# Fitting a nanobody to a bacterial DUF2442 protein

Exposed backbone, charged side chains and nonpolar groups lie close together at this site on a bacterial DUF2442 domain-containing protein. A binder that covers such a surface displaces water, so it must match the shape while finding new partners for the polar groups it buries.

Target sequence: MDQLLDVTSVRVKPDYHLELVFENGERRLFDMSSYMDKKPFIRLKPLSLFACASIDYGTVVWPGDIDIAPETLYDRSIPLG

Starting nanobody: DVQLVESGGGLVQPGGSLRLSCAASGFTFSDYDMGWFRQAPGKEREFIGAIYYDDGKTFYAVSVKGRFTISRDNSKNTLYLQMNSLRPEDTAVYYCAADGPGWNSWGNPRYWGQGTLVTVSS

Here is the predicted structure of the unmutated complex.
Amino acid sequence: MDQLLDVTSVRVKPDYHLELVFENGERRLFDMSSYMDKKPFIRLKPLSLFACASIDYGTVVWPGDIDIAPETLYDRSIPLG
Amino acid sequence: DVQLVESGGGLVQPGGSLRLSCAASGFTFSDYDMGWFRQAPGKEREFIGAIYYDDGKTFYAVSVKGRFTISRDNSKNTLYLQMNSLRPEDTAVYYCAADGPGWNSWGNPRYWGQGTLVTVSS
Repeated sequence: MDQLLDVTSVRVKPDYHLELVFENGERRLFDMSSYMDKKPFIRLKPLSLFACASIDYGTVVWPGDIDIAPETLYDRSIPLG
Repeated sequence: DVQLVESGGGLVQPGGSLRLSCAASGFTFSDYDMGWFRQAPGKEREFIGAIYYDDGKTFYAVSVKGRFTISRDNSKNTLYLQMNSLRPEDTAVYYCAADGPGWNSWGNPRYWGQGTLVTVSS
């Protein structure tokens, strides 16, 4: 069985984009804008909160116990370079 | 050793301006995204803006957008914050922070400065 890929780094980009690196070395860009009107992510609309993403448990987390599944990040992102 | 040292803080009247500097050493400054945070008395530290190493783009929290400008000078290893139209609610300790290769983002930046106090009062 294949293992889910962990996220190992995150970089917040303008317009609710995340630049991601996964544990296999892939760099990918995730556009989170379509999620920002849905709970729980609507709470992250202020940039001062959205920018405070970090890596925990192999995925992206934000203040307020908000996270996103690493498979969503991988499956819905596009490759960089 | 890595150091980030903020300077330029002080007392300023409402409506005034102030320029902060953050001198960096101990790492390759030009490879790092640089950010500014502030912490007002009794409040949590707040991300207020950043400037990115590769394209030089800036972005700002809504509370400071249009009043504050972030810039950097890679030849001097220095980050700047130009603060205009200052108000009493801008009173805080201002911190610079660095996030670089292996990015952790602004929830957990790699390096922190010690802070410089800005007081906006009549």

All structures and binding effects here are computed rather than measured. Residues are numbered sequentially along each chain, without an antibody numbering scheme. Each mutant is compared with the parent sequence, meaning the best design so far.

## The CDR1 and CDR2 contacts

Does the Asp33Gln substitution enhance predicted binding?

Result: No, it greatly diminishes it. Binder Asp33, in CDR1, forms a salt bridge with Arg11 on a target strand, and the mutant has no reliable bound pose. Glutamine is longer and neutral, so the missing charge is a likely cause.

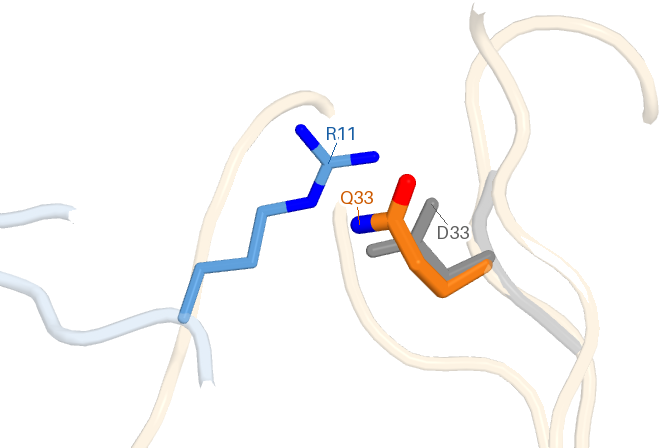
Asp33Gln is overlaid on the parent pose near target Arg11, with the old side chain gray, the new one orange and the target blue. Each close-up shows one of several predicted models, with close polar atoms joined by dashes; some don't hold up in repeat predictions, and the text doesn't count them.

True or false: Asp54Glu would cost the nanobody some predicted binding.

Result: True, much is lost. Binder Asp54, in CDR2, also pairs with target Arg11. Glutamate keeps the charge and adds a methylene group, yet the mutant cannot be placed with confidence, suggesting that the carboxylate's exact position matters.

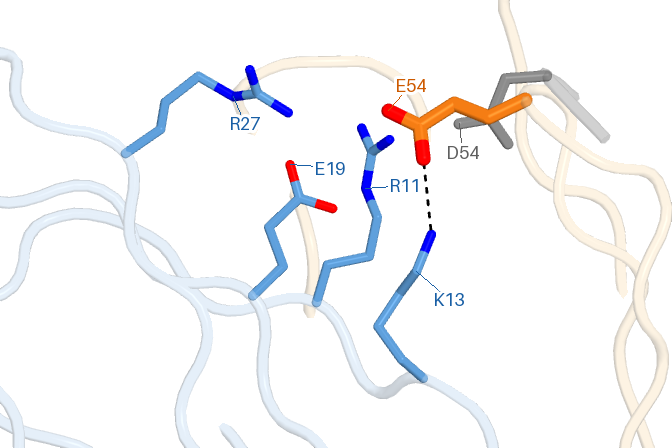
Asp54Glu is shown with target Arg11, Lys13, Glu19 and Arg27.

Does Phe59Asp raise, lower or preserve modelled binding?

Result: It lowers it sharply. Binder Phe59, in CDR2, rests against Leu47 on a target helix. Aspartate keeps that contact, but probably pays for holding a charge beside hydrocarbon. Binder Tyr52 trades target Arg11 for Pro14, while binder Phe47 reaches target Leu47 and binder Asp54 pairs with target Lys13. These gains do not compensate.

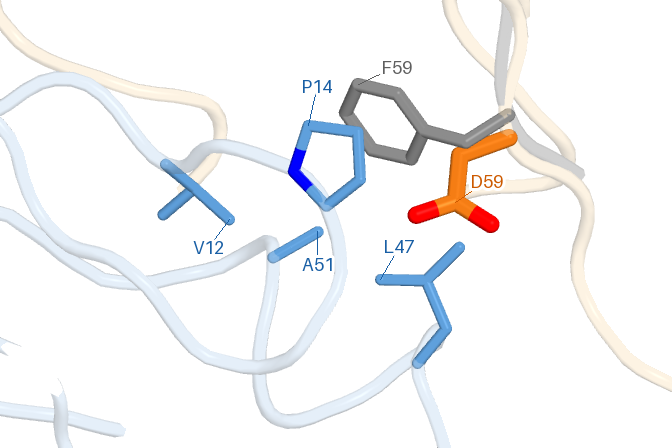
Phe59Asp is shown with target Pro14, Leu47 and Ala51.

## CDR3 along the target backbone

Is Ser105Glu predicted to strengthen or weaken binding?

Result: It is predicted to weaken it severely. Binder Ser105 nestles against target Val10 and Ala53, hydrogen bonding to the backbones of Val10 and Ala51. No convincing complex emerges with glutamate, which is probably too large for this space.

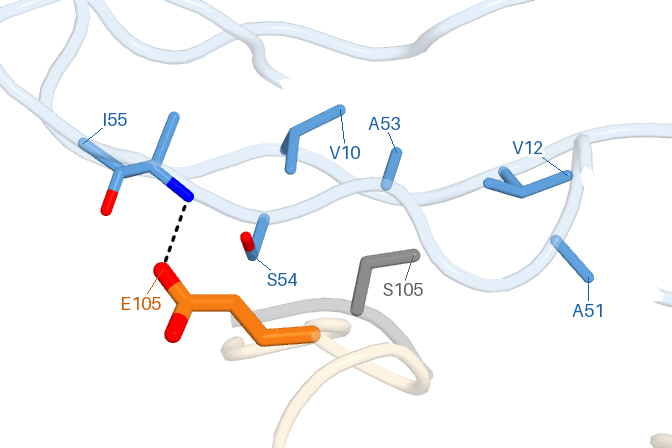
Ser105Glu is shown with target Val10, Ala51 and Ala53.

Is computed binding enhanced by Trp106Val?

Result: No, it is greatly diminished. Binder Trp106 lies against target Ala51, and their backbones share a hydrogen bond. Valine has the same backbone groups, but the mutant's placement is uncertain. Its small, branched side chain may fail to support the loop's shape.

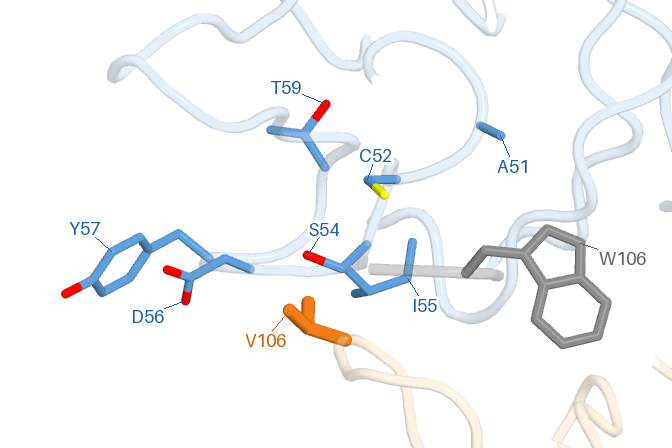
Trp106Val is overlaid on the parent pose near target Ala51, Cys52 and Ser54.

## Side-chain packing at the helix and strands

True or false: Phe59Leu is expected to cost some binding.

Result: False; predicted binding improves, and Leu59 enters the parent sequence. Leucine keeps the contact with target Leu47 and also meets Pro14. Elsewhere, binder Trp103 gains contact with target Ser9, while binder Tyr52 loses its packing against target Arg11. A flexible aliphatic group may fit this nonpolar patch better than a flat ring.

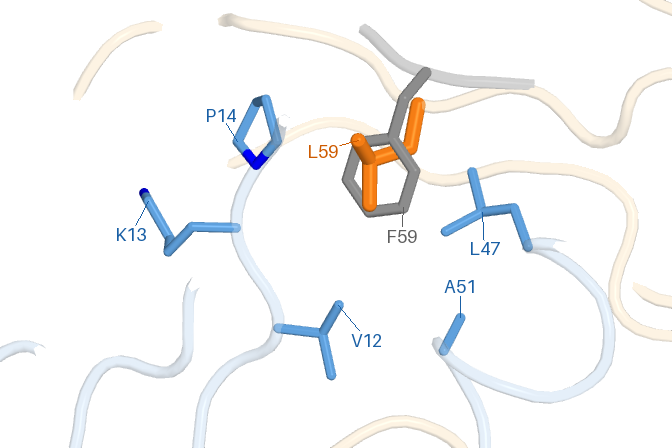
Phe59Leu is shown with target Pro14, Leu47 and Ala51.

Does Trp103Phe raise, lower or preserve predicted binding?

Result: It raises it, and Phe103 joins Leu59 in the parent sequence. Like tryptophan, phenylalanine at this CDR3 position lies against target Arg11 and pairs its backbone with Val10. Packing against target Ser9 gives way to a hydrogen bond from the binder's backbone. The smaller ring may let the loop settle more comfortably along the strand.

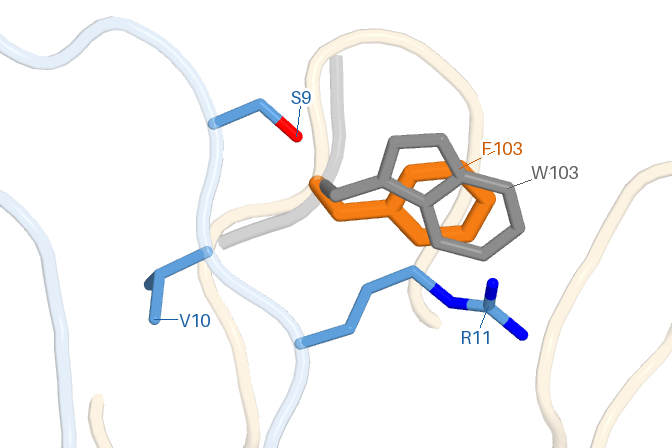
Trp103Phe is shown with target Ser9, Val10 and Arg11.

Is Asn104Leu predicted to strengthen or weaken binding?

Result: Predicted binding is far weaker. Binder Asn104 touches target Ser54 and hydrogen bonds to the backbone of Ile55. The mutant finds no dependable pose, plausibly because leucine, though similar in size, has no amide to make that bond.

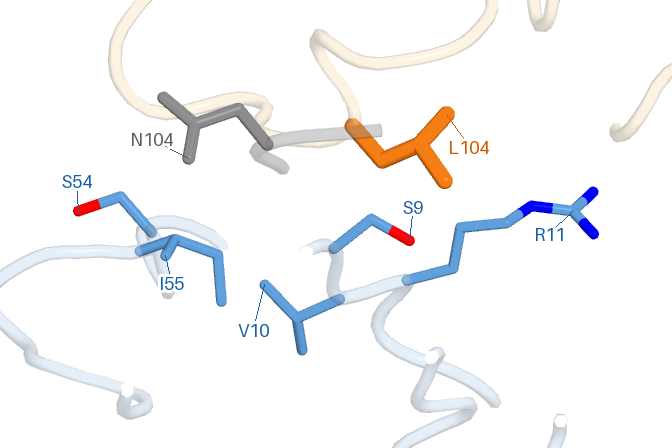
Asn104Leu is shown with target Val10, Ser54 and Ile55.

Does Tyr53Trp enhance modelled binding?

Result: No, it diminishes it substantially. Binder Tyr53, in CDR2, presses against target Arg11, whereas tryptophan only grazes it. Aromatic rings often suit arginine's flat, charged end, but the larger ring apparently cannot adopt a useful orientation here.

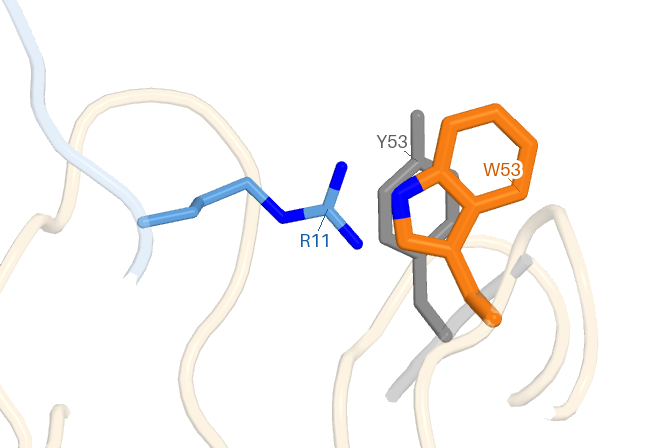
Tyr53Trp is shown with target Arg11.

## The shape of the CDR3 loop

True or false: Gly102Leu would cost some computed binding.

Result: True, some is lost. Binder Gly102 only brushes target Thr8 and Ser9, and leucine makes no consistent target contact. The contacts explain little, but glycine may allow a bend that other residues resist.

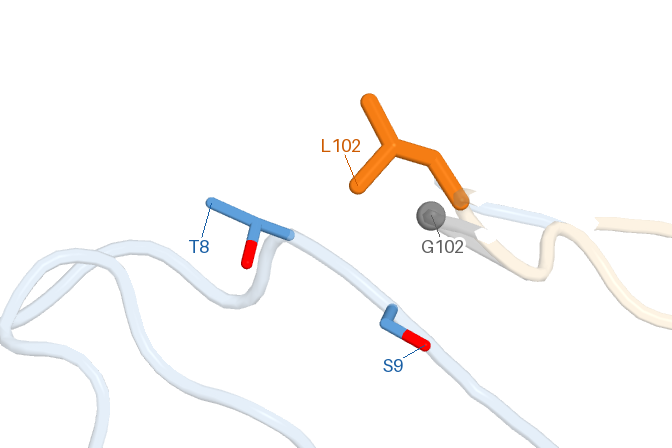
Gly102Leu is shown with target Thr8 and Ser9.

Does Asn104Ile raise, lower or preserve expected binding?

Result: It lowers it greatly. Where asparagine engages target Ser54 and the Ile55 backbone, isoleucine leaves the complex poorly defined. Together with the leucine mutant, this suggests that binder position 104 needs a side chain able to hydrogen bond.

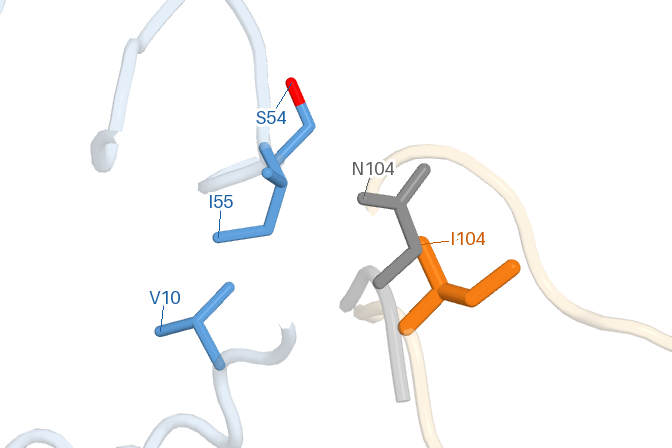
Asn104Ile is shown with target Val10, Ser54 and Ile55.

Is Gly107Ala predicted to strengthen or weaken binding?

Result: It is predicted to weaken it greatly. Binder Gly107 shares a backbone hydrogen bond with target Ala53, while alanine touches Cys52 instead. Binder Phe103 and Ser105 also lose their hydrogen bonds to target Ser9 and Val10, respectively. Binder Tyr52 shifts from target Pro14 to Arg11, and binder Asp54 approaches the like charge of target Glu19. One added methyl group appears to disturb much of the interface.

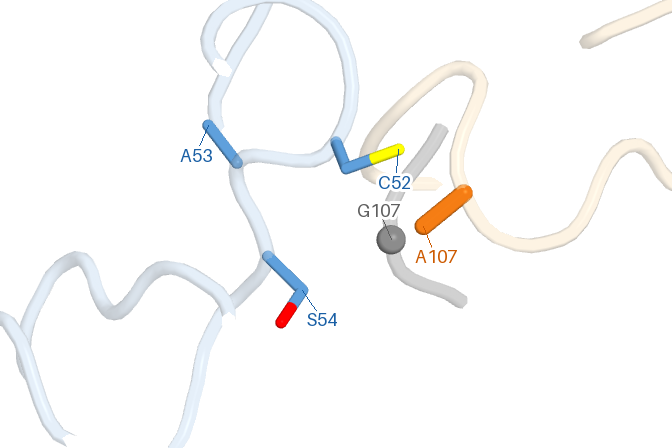
Gly107Ala is shown with target Cys52, Ala53 and Ser54.

## The nonpolar patch and the neighboring strand

Is predicted binding enhanced by Leu59Glu?

Result: No, it is sharply diminished. In the current parent sequence, binder Leu59 contacts target Leu47, while glutamate reaches both Leu47 and Pro14. As with aspartate, the likely cost is stripping water from a charge beside nonpolar groups. Touching more of the target need not help when the chemistry is mismatched.

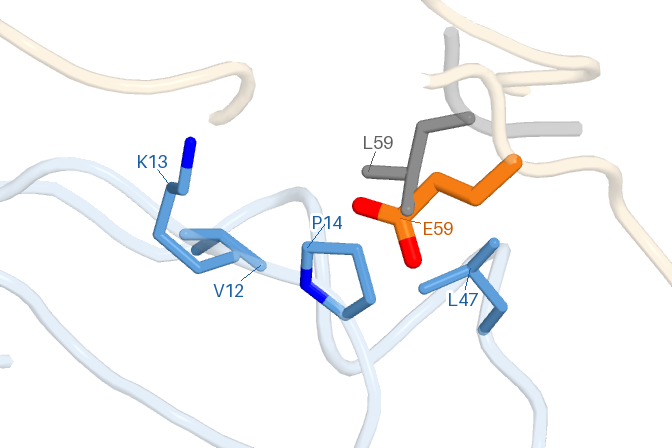
Leu59Glu is shown with target Lys13, Pro14 and Leu47.

True or false: Phe103Tyr would cost some modelled binding.

Result: True, it declines. Tyrosine retains the hydrogen bonds to target Ser9 and Val10 and the packing against Arg11, so the contacts do not explain the loss. Both tyrosine and tryptophan carry a polar group that phenylalanine lacks, which may be unwelcome here.

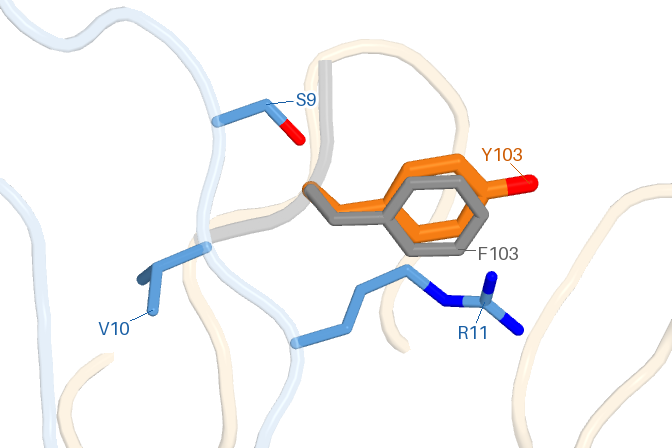
Phe103Tyr is shown with target Ser9, Val10 and Arg11.

Does Gly102Ala raise, lower or preserve computed binding?

Result: It lowers it. Glycine skims target Thr8 and Ser9, and alanine keeps only a faint contact with Ser9. Since both alanine and leucine fare worse, backbone freedom is a plausible reason for the preference.

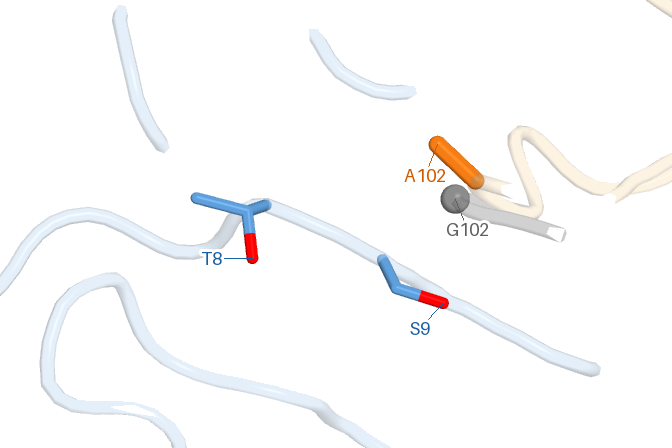
Gly102Ala is shown with target Thr8 and Ser9.

Is Ser105Thr predicted to strengthen or weaken binding?

Result: Predicted binding is much weaker. Threonine leans against target Ser54, giving up serine's contacts with Val10, Ala51 and Ala53. A new salt bridge between binder Asp55 and target Lys13 does not make up for this. The hydroxyl is still present, so crowding is the probable cause, as with glutamate.

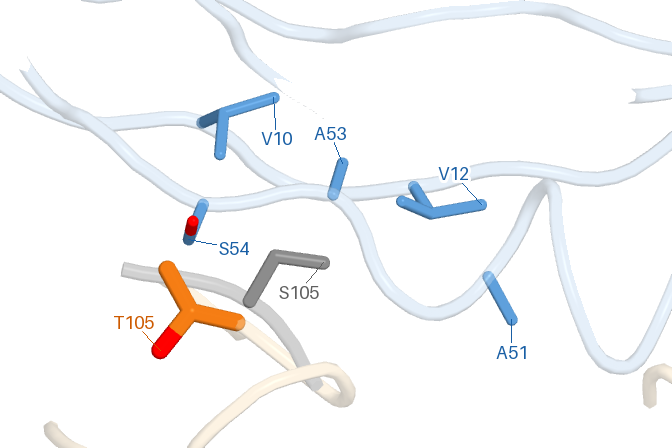
Ser105Thr is shown with target Val10, Ala51, Ala53 and Ser54.

Does Asp54Gln enhance expected binding?

Result: No, it greatly diminishes it. Neutral glutamine cannot reproduce the salt bridge from binder Asp54 to target Arg11, and no trustworthy bound arrangement appears. Given the glutamate result, this position seems to call for a short acidic side chain.

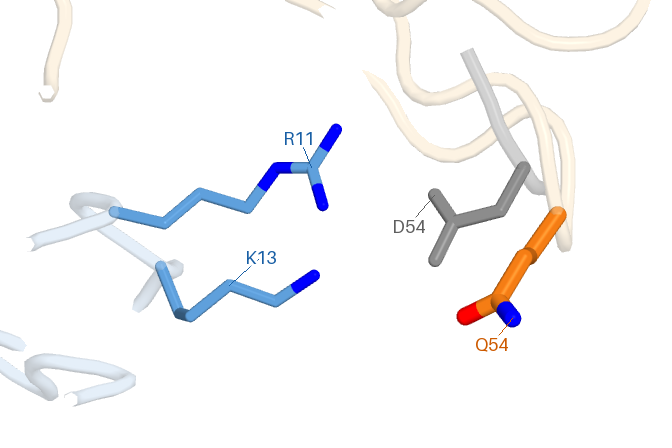
Asp54Gln is shown with target Arg11 and Lys13.

## The whole interface

The best design carries Phe59Leu and Trp103Phe. It is predicted to bind far better than the starting nanobody, and its interface is modelled with confidence.

Final sequence: DVQLVESGGGLVQPGGSLRLSCAASGFTFSDYDMGWFRQAPGKEREFIGAIYYDDGKTLYAVSVKGRFTISRDNSKNTLYLQMNSLRPEDTAVYYCAADGPGFNSWGNPRYWGQGTLVTVSS

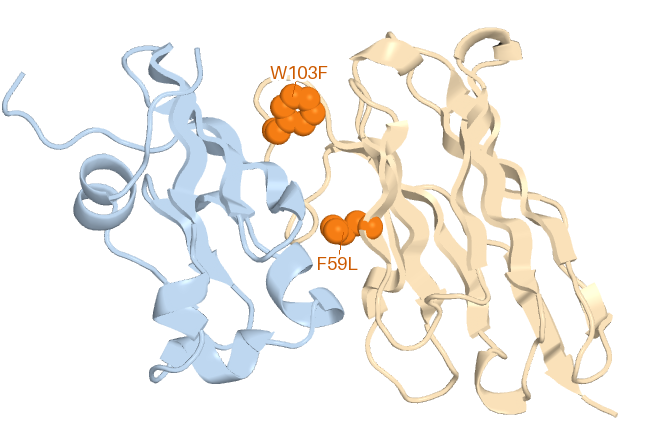
The final complex has the target in pale blue and the binder in pale orange, with the Phe59Leu and Trp103Phe side chains as orange spheres.

The predictions favor a binder that surrounds target Arg11, with aspartates at binder positions 33 and 54, tyrosine at 53 and phenylalanine at 103. They disfavor glutamine in place of either acid, a longer acid at 54 and larger aromatic side chains at 53 or 103. Opposite target Leu47, binder position 59 does best with nonpolar leucine and poorly with either acid.

Along the target backbone at Val10, Ala51, Ala53 and Ile55, the predictions favor a closely fitted, hydrogen-bonded CDR3. That means a polar asparagine at binder position 104, a small serine at 105, tryptophan rather than valine at 106, and glycines at 102 and 107. The changes they warn against in this loop are hydrophobic replacements at 104 and added bulk at 102, 105 or 107, where even one methyl group lowers predicted binding.